# Designing an antibody Fv against chorismate mutase

The target is chorismate mutase from Candidatus Marinimicrobia: MDRIKEIRKAIDSIDTDLLKLLNDRAQLAIELGEIKNELGLAIYDPTREREIIKMMLSKNDGPLDNQAVVGLFQRIIDESRRVEKFSVSSDKNITAKNKQRESK

The starting binder, numbered sequentially along each chain: VH: EVKLVESGGGLVQPGGSLKLSCATSGFDFGYHSMYWVRQNSEKRLEWVAFIMSSETVKFYADIVKGRFTISRDNAKNTLYLQMSRLKSEDTAMYYCTRYELKLSPPQGIIRMLIDWGQGTLVTVSA VL: DIQMTQTTSSLSASLGDRVTISCRASQDIKKRLNWYQQKPDGTVKLLIFYRNKLQSGVPSRFSGSGSGTDYSLTISNLEQEDIATYFCQQFRLLSSTFGGGTKLEIL

Here is the predicted structure of the unmutated complex.
Amino acid sequence: MDRIKEIRKAIDSIDTDLLKLLNDRAQLAIELGEIKNELGLAIYDPTREREIIKMMLSKNDGPLDNQAVVGLFQRIIDESRRVEKFSVSSDKNITAKNKQRESK
Amino acid sequence: EVKLVESGGGLVQPGGSLKLSCATSGFDFGYHSMYWVRQNSEKRLEWVAFIMSSETVKFYADIVKGRFTISRDNAKNTLYLQMSRLKSEDTAMYYCTRYELKLSPPQGIIRMLIDWGQGTLVTVSA
Amino acid sequence: DIQMTQTTSSLSASLGDRVTISCRASQDIKKRLNWYQQKPDGTVKLLIFYRNKLQSGVPSRFSGSGSGTDYSLTISNLEQEDIATYFCQQFRLLSSTFGGGTKLEIL
């Protein structure tokens, strides 16, 4: 029982560090989205997303298998894209609303 | 109660080195990104260096790249700035600041330096 | 980099006055504009963030406005404790920039 509690404490510490890294990554994604919006670049970059997955697989020494790594990083990338899109102006949403109003 | 207390400033000759420290308390230091910001003799504020909570992501103003190193010890709640090859234009009051980012719908991306220390003076003079 | 200009470096006013401090950006900063107060002893605190939002503990006589490249800080009913230098800051990206400051003195 005491060993189980020690291991759970260690996992809690690792999970805290993972959360910090994920939020640091999200902060950079927000800045990247702002830069892309300023330059008129698309947020979705499937070539870059595939490069990230490929790089993680090349660095994977286990014990997670490659399928697990792909699943985890694909989820991280999906959430990062959502945060990155936050920088996209609501002007597009306002324009869509205005078009709806005009068609009525 | 948030406290940021800088130390390690002083008088140094050009080409010299100093290490600044910022002792923090009253907030969860390990969860916050931090900036060093300096105020020169003309009273102009400028960012110097930035470090994320994970200790590995660091950015520097162009004028200090290669000479300054930001670091942190999350276990000690302390931020550092190692300054090397100091120049007269590095003379400034150096502030430790706590960075915060918030998303506020519908499109608010809010970045701010929410807490500031009292500053530590670095004077680079022959 | 985005340059921030506060053309008025010094401003004098009387107690009870309404003062406005201007800040101009070299390009659109999309309301990512903060205001800081530096007291004569050198202490700095955040007053206003995201153009017009008041930081906790800041009196309601402080307000911010503007959009695009032009922003302002307004202090209504000026009080003695408002003697300070006021800095605007654009914070669109991690490499932020500050205005040169406006020193407020009370006659």

All structures and outcomes here are computed predictions, with no experimental confirmation.

## VH: phenylalanine in place of Tyr31, isoleucine in place of Pro106, valine in place of Ile109

Problem: VH Tyr31 packs against the target's Lys20, VH Pro106 grazes Phe86, and VH Ile109 meets Ile30, Glu34, Phe86 and Ser87. (Residues without VH or VL are the target's.) Should this be considered a predicted gain-of-binding variant?

Solution: Yes, and it becomes the working design. VH Phe31 adds Thr16 and Leu19, and VH Ile106 reaches Ile94. Broader nonpolar packing may outweigh VH Val109 losing Ser87 and VL Arg32 losing its Glu34 salt bridge.

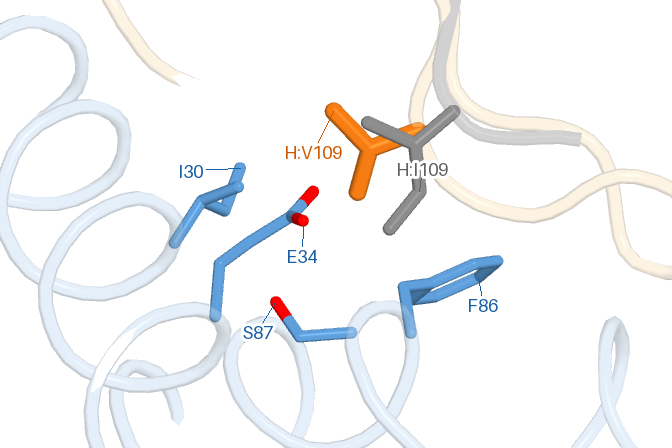
Valine in place of VH Ile109 near Ile30, Glu34, Phe86 and Ser87, old binder overlaid on the new pose, with the old side chain gray, the new orange and target residues blue. The close-ups each come from a single predicted structure, whose polar contacts are dashed; the text follows the consensus of the predictions, so the two can differ.

## VH: threonine in place of Ser54, glycine in place of Ser104; VL: tyrosine in place of Leu93

Problem: VH Ser54 touches Leu21 and hydrogen-bonds to Asp24, VH Ser104 brushes Phe86, and VL Leu93 lies against Glu31, Glu34 and Ile35. Is this variant a weaker or stronger predicted partner?

Solution: Weaker, it appears. VH Thr54 keeps the Asp24 bonds, but VL Tyr93 trades its packing for a hydrogen bond to Glu38, and VL Leu94 loses its backbone bond to Glu31. The ring may fit this helix poorly.

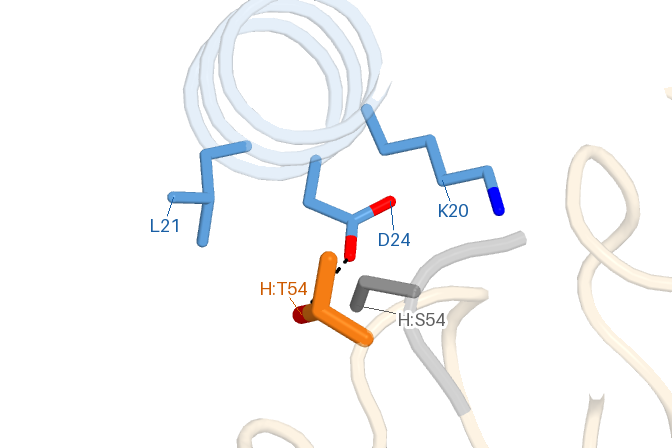
Threonine in place of VH Ser54, with Lys20, Leu21 and Asp24.

## VH: alanine in place of Ser53, aspartate in place of Ser104, arginine in place of Ile106

Problem: VH Ser53 hydrogen-bonds to Asp24, VH Ser104 skims Phe86, and VH Ile106 rests on Ile94. Would the modelled binder bind better or worse?

Solution: Neither, it should be similar, so the working design stays. All three new residues make only glancing contact, suggesting the lost interactions contribute little here.

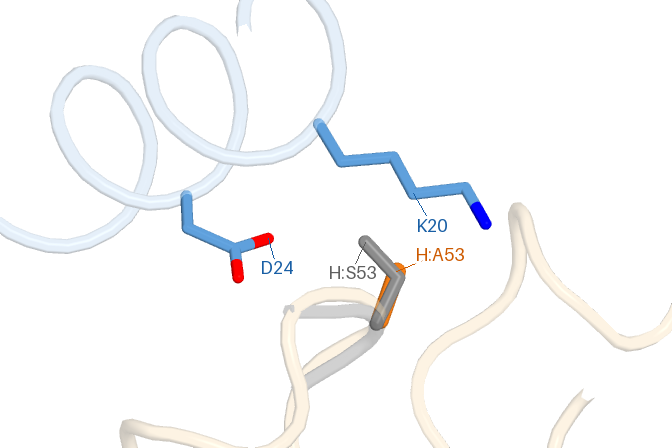
Alanine in place of VH Ser53, with Lys20 and Asp24.

## VH: histidine in place of each of Met52, Ser54 and Ile106

Problem: VH Met52 covers Asp24, Gln27 and Leu28, VH Ser54 bonds to Asp24, and VH Ile106 contacts Ile94. Is it true, as my colleague thinks, that this variant is predicted to bind more poorly?

Solution: Yes, by a wide margin. VH His52 keeps the same neighbors, but VH His54 loses the Asp24 hydrogen bonds and VH Phe59 leaves Leu28. Rigid polar rings may crowd this patch.

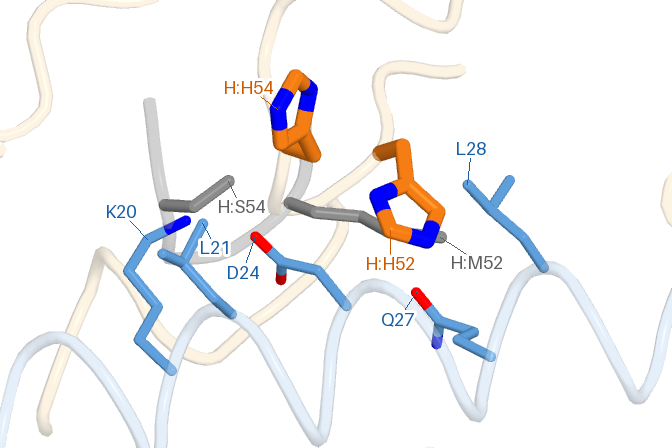
Histidines in place of VH Met52 and Ser54, with Lys20, Leu21, Asp24, Gln27 and Leu28.

## VH: isoleucine in place of Ser33, arginine in place of Ser53; VL: arginine in place of Lys31, phenylalanine in place of Asn52

Problem: VH Ser33 grazes Gln27, VH Ser53 bonds to Asp24, VL Lys31 brushes Asn98, and VL Asn52 has no steady partner. Do these substitutions reduce predicted affinity?

Solution: No, they raise it, and all are carried forward. VH Arg53 forms a salt bridge with Asp24 and lies along Lys20 and Asn23. VH Ile33 and VH Tyr99 engage Gln27, while VL Arg31 pairs with Glu102 and VL Phe52 packs against it. Complementary charge and added packing probably share the credit.

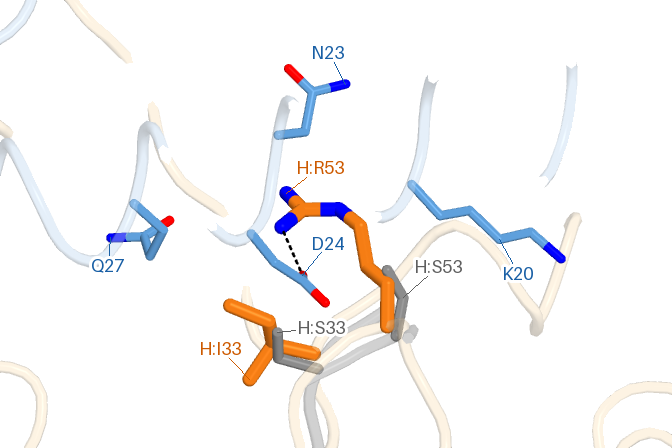
Arginine in place of VH Ser53 and isoleucine in place of VH Ser33, with Lys20, Asn23, Asp24 and Gln27.

## VH: tryptophan in place of Phe31, phenylalanine in place of Leu103; VL: tyrosine in place of Arg51

Problem: VH Phe31 covers Thr16, Leu19 and Lys20, VH Leu103 spans Ile30 and Phe86, and VL Arg51 pairs with Glu102. Is this a predicted gain-of-binding variant?

Solution: No, it loses a great deal. VH Trp31 finds no additional partners, VH Phe103 loses Ile30, and VL Tyr51 makes no steady contact. The larger rings may disturb nearby packing, compounding the lost salt bridge.

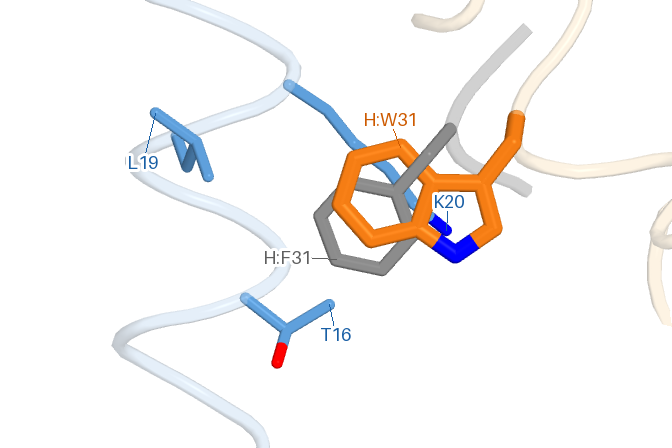
Tryptophan in place of VH Phe31, with Thr16, Leu19 and Lys20.

## VH: glutamate in place of Leu101, phenylalanine in place of Ile106; VL: aspartate in place of Arg51, methionine in place of Arg92

Problem: VH Leu101 skims Gln27 and Ile30, and VH Ile106 skims Ser90, Asn93 and Ile94. VL Arg51 and VL Arg92 pair with Glu102 and Glu38, respectively. Is this a weaker or stronger modelled partner?

Solution: Weaker, it appears. Both arginines' salt bridges vanish, and VH Glu101 bonds to Gln27 while VH Tyr99 lets go. Making the binder more negative probably suits this acidic surface poorly.

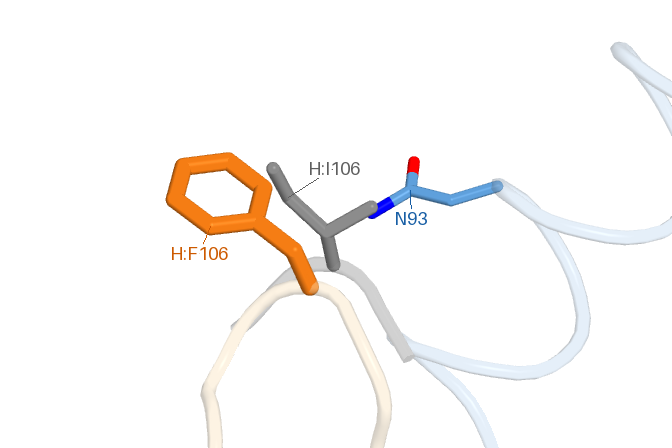
Phenylalanine in place of VH Ile106, with Asn93.

## VH: alanine in place of Arg53, phenylalanine in place of Tyr99, arginine in place of Ile106; VL: serine in place of Leu93

Problem: VH Arg53 pairs with Asp24, VH Tyr99 bonds to Gln27, VH Ile106 grazes Ile94, and VL Leu93 contacts Glu31 and Glu34. Would predicted binding be better or worse?

Solution: Worse, apparently. VH Ala53 keeps only a backbone bond, VH Phe99 lacks the hydroxyl that held Gln27, and VL Ser93 barely reaches Glu31. Two salt bridges to Glu102 also disappear, so the cost is probably shared.

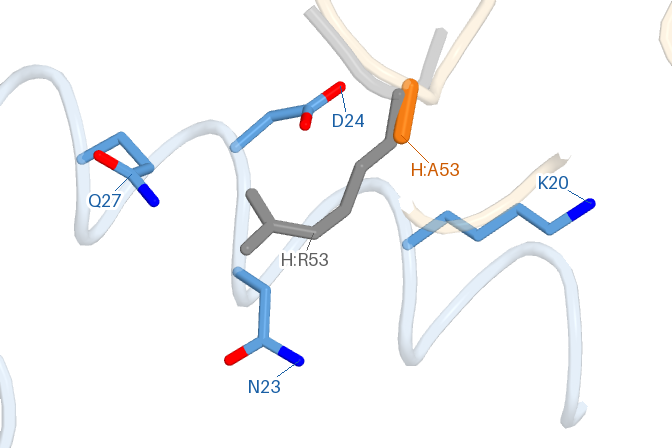
Alanine in place of VH Arg53, with Lys20, Asn23, Asp24 and Gln27.

## VH: glycine in place of Glu55, lysine in place of Arg111; VL: threonine in place of Ser96

Problem: VH Arg111 bridges Glu31 and Glu34, while VH Glu55 and VL Ser96 have no steady partners. Is my colleague right to expect poorer binding?

Solution: No, it is predicted to bind more strongly and becomes the working design. VH Lys111 keeps only Glu31, while VH Arg53 gains a bond to Asn23's backbone and VH Ile106 meets Asn98. The contacts do not clearly explain the gain, though removing a negative charge may help.

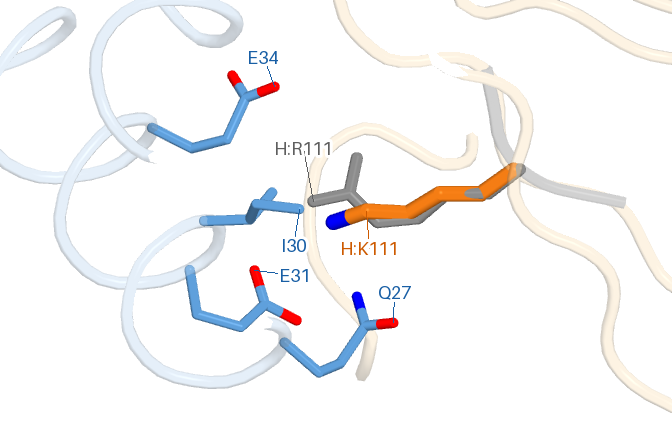
Lysine in place of VH Arg111, with Gln27, Ile30, Glu31 and Glu34.

## VH: tryptophan in place of Arg53, glutamine in place of Ser104; VL: serine in place of Arg32

Problem: VH Arg53 holds Asn23 and Asp24, VH Ser104 brushes Phe86, and VL Arg32 links Glu34 and Ser90. Do these substitutions reduce computed affinity?

Solution: Yes, they reduce it. VH Trp53 still lies along Lys20 and Asn23 but cannot form a salt bridge, and VL Ser32 loses both partners. Packing seems a poor replacement for these charge pairs.

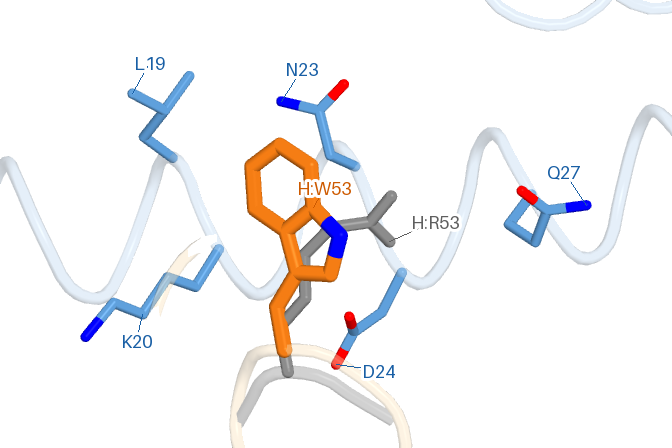
Tryptophan in place of VH Arg53, with Leu19, Lys20, Asn23, Asp24 and Gln27.

## VH: histidine in place of Met52, asparagine in place of Val109; VL: asparagine in place of Phe52

Problem: VH Met52 covers Asp24, Gln27 and Leu28, VH Val109 meets Ile30 and Phe86, and VL Phe52 rests on Glu102 and Ser103. Is this a predicted gain-of-binding variant?

Solution: No, it loses heavily, and no reliable complex emerges. New contacts cannot be read, but making three nonpolar packing residues polar is a plausible cause.

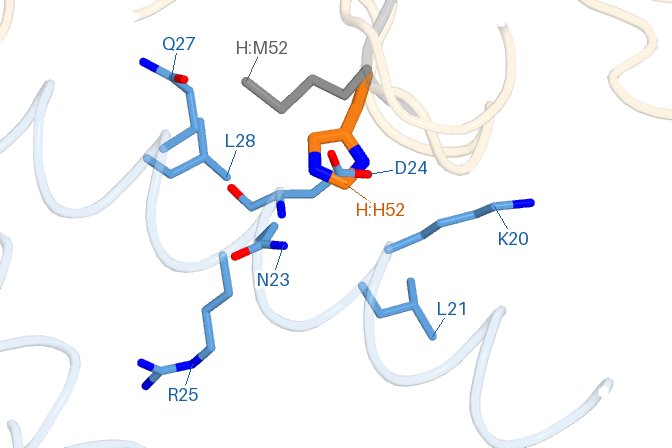
Histidine in place of VH Met52, overlaid on the earlier pose, with target residues including Asp24, Gln27 and Leu28.

## VH: tyrosine in place of Ser54, alanine in place of Tyr99, threonine in place of Ser104

Problem: VH Ser54 bonds to Asp24, VH Tyr99 bonds to Gln27, and VH Ser104 grazes Phe86. Is this a weaker or stronger predicted partner?

Solution: Weaker, it appears. VH Tyr54 reaches Asp17 but loses the side-chain bond to Asp24, and both VH Ala99 and VH Ile33 lose Gln27. Well-placed hydroxyls may matter more than extra reach.

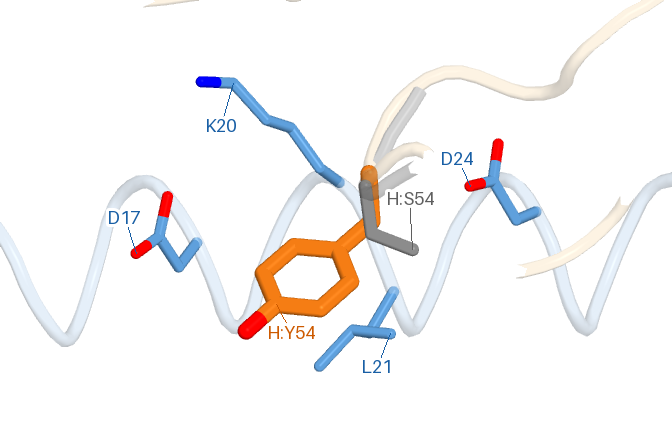
Tyrosine in place of VH Ser54, with Asp17, Lys20, Leu21 and Asp24.

## VH: aspartate in place of each of Ser54 and Tyr99; VL: lysine in place of Arg32, serine in place of Phe52

Problem: VH Ser54 holds Asp24, VH Tyr99 holds Gln27, VL Arg32 links Glu34 and Ser90, and VL Phe52 covers Glu102 and Ser103. Would the modelled binder bind better or worse?

Solution: Far worse, apparently, with no trustworthy pose. Repulsion between VH Asp54 and the target's Asp24 is conceivable, but four interacting residues change at once.

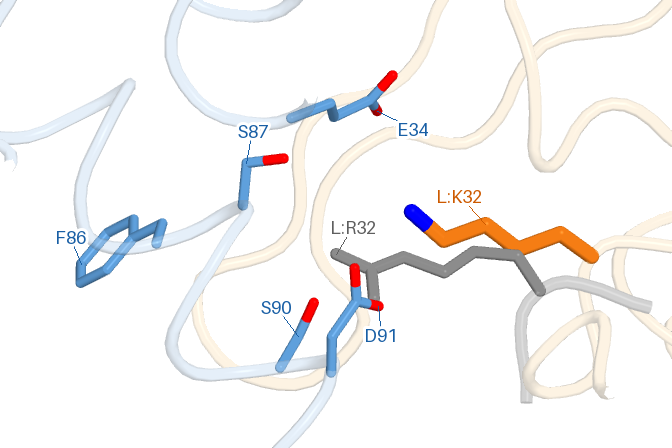
Lysine in place of VL Arg32, with Glu34, Phe86, Ser87, Ser90 and Asp91.

## VH: serine in place of Leu101, tyrosine in place of Gly108; VL: arginine in place of Phe52

Problem: VH Leu101 contacts Ile30, VH Gly108 skims Phe86 and Ser90, and VL Phe52 covers Glu102 and Ser103. Is my colleague right to expect poorer binding?

Solution: Yes, the prediction agrees. VH Tyr108 reaches Ile94, but VH Ser101 leaves Ile30, VL Arg52 finds no steady partner, and VL Arg51 loses Glu102. Nearby opposite charge evidently does not guarantee a salt bridge.

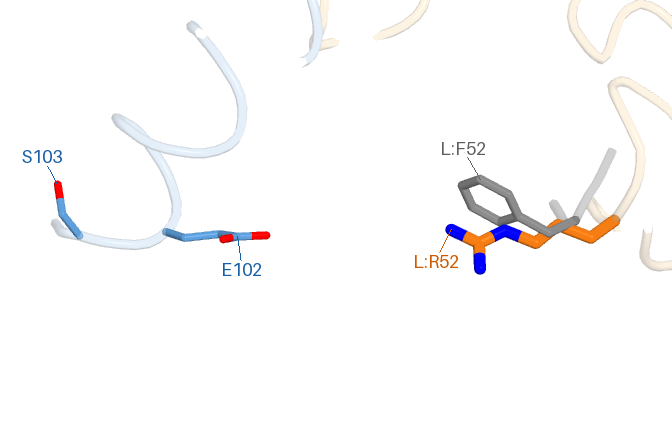
Arginine in place of VL Phe52, with Glu102 and Ser103.

## VH: valine in place of Leu101; VL: tryptophan in place of Arg31, aspartate in place of Tyr50

Problem: VH Leu101 contacts Ile30, VL Arg31 now only grazes Ile94 and Glu102, and VL Tyr50 rests on Glu102. Do these substitutions reduce predicted affinity?

Solution: No, they leave it about as is, and are not kept. VL Trp31 packs against Ile94, Lys97 and Arg101, perhaps offsetting VH Val101's loss of Ile30 and three lost Glu102 interactions.

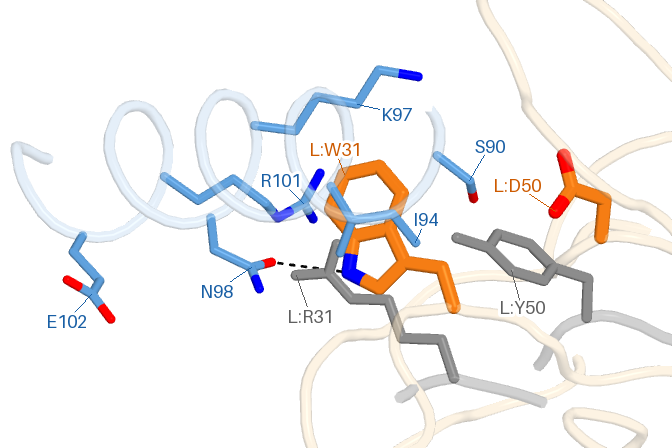
Tryptophan in place of VL Arg31 and aspartate in place of VL Tyr50, with target residues including Ile94, Lys97, Arg101 and Glu102.

## VH: proline in place of Ser54; VL: alanine in place of Phe52, lysine in place of Arg92

Problem: VH Ser54 bonds to Asp24, VL Phe52 covers Glu102 and Ser103, and VL Arg92 bridges Glu34 and Glu38. Is this a predicted gain-of-binding variant?

Solution: No, the loss is large. VH Pro54, lacking both a hydroxyl and a backbone NH, loses the Asp24 bonds. VL Ala52 loses contact and VL Lys92 keeps only Glu38, so three sites probably suffer together.

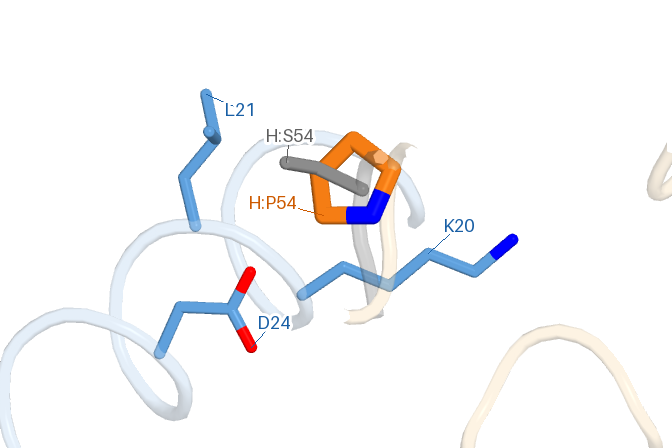
Proline in place of VH Ser54, with Lys20, Leu21 and Asp24.

## VH: arginine in place of Ser54; VL: tryptophan in place of Lys53, glutamine in place of Leu94

Problem: VH Ser54 bonds to Asp24, VL Lys53 brushes Lys104, and VL Leu94 packs against Gln27 and Glu31, bonding to the latter through its backbone. Is this a weaker or stronger predicted partner?

Solution: Weaker, it appears. VH Arg54 gains a salt bridge to Asp17 but loses the side-chain bond to Asp24, and VL Gln94 only skims its former partners. The new charge pair seems insufficient compensation.

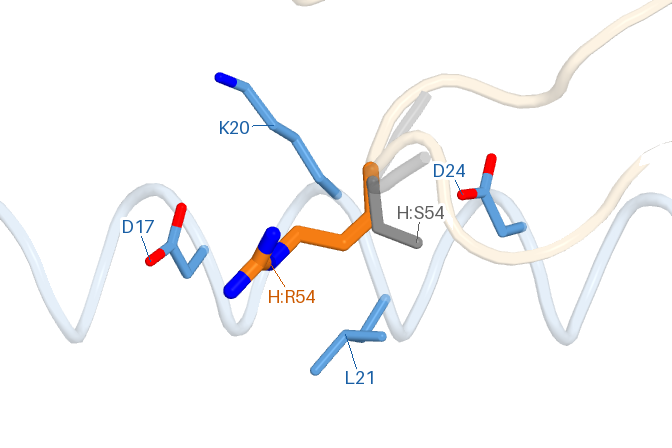
Arginine in place of VH Ser54, with Asp17, Lys20, Leu21 and Asp24.

## What the target wants from a binder

The best design is the variant that introduces VH Gly55, VH Lys111 and VL Thr96, and it is predicted to bind far better than the start: VH: EVKLVESGGGLVQPGGSLKLSCATSGFDFGFHIMYWVRQNSEKRLEWVAFIMRSGTVKFYADIVKGRFTISRDNAKNTLYLQMSRLKSEDTAMYYCTRYELKLSPIQGVIKMLIDWGQGTLVTVSA VL: DIQMTQTTSSLSASLGDRVTISCRASQDIKRRLNWYQQKPDGTVKLLIFYRFKLQSGVPSRFSGSGSGTDYSLTISNLEQEDIATYFCQQFRLLSTTFGGGTKLEIL

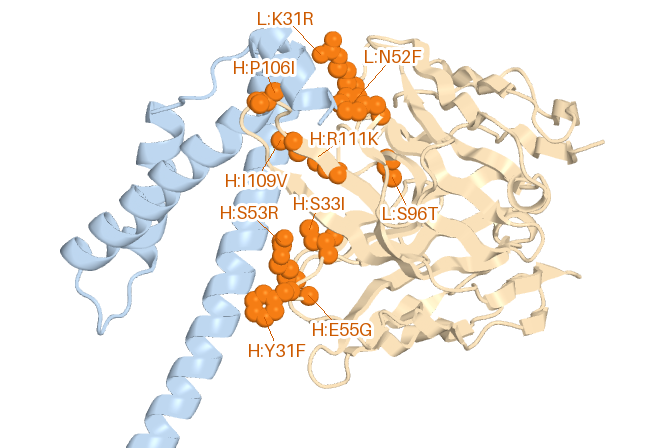
The whole final complex, target pale blue and binder pale orange, with side chains that differ from the start as orange spheres.

Because substitutions come in groups, individual preferences are inferences. The predictions favor positive side chains facing the target's acids: VH Arg53 at Asp24, VH Lys111 at Glu31, VL Arg32 at Glu34, VL Arg92 at Glu34 and Glu38, and VL Arg51 at Glu102. They also favor the hydroxyls of VH Ser54 at Asp24 and VH Tyr99 at Gln27. Every variant replacing either fares worse.

For packing, they favor VH Phe31 by Leu19, VH Ile33 by Gln27, VH Met52 by Leu28, VH Leu103 and VH Val109 across Ile30 and Phe86, VL Leu93 and VL Leu94 along Glu31, and VL Phe52 by Glu102 and Ser103. They disfavor making these positions polar, crowding them with larger rings, or trading established salt bridges for bulk or negative charge.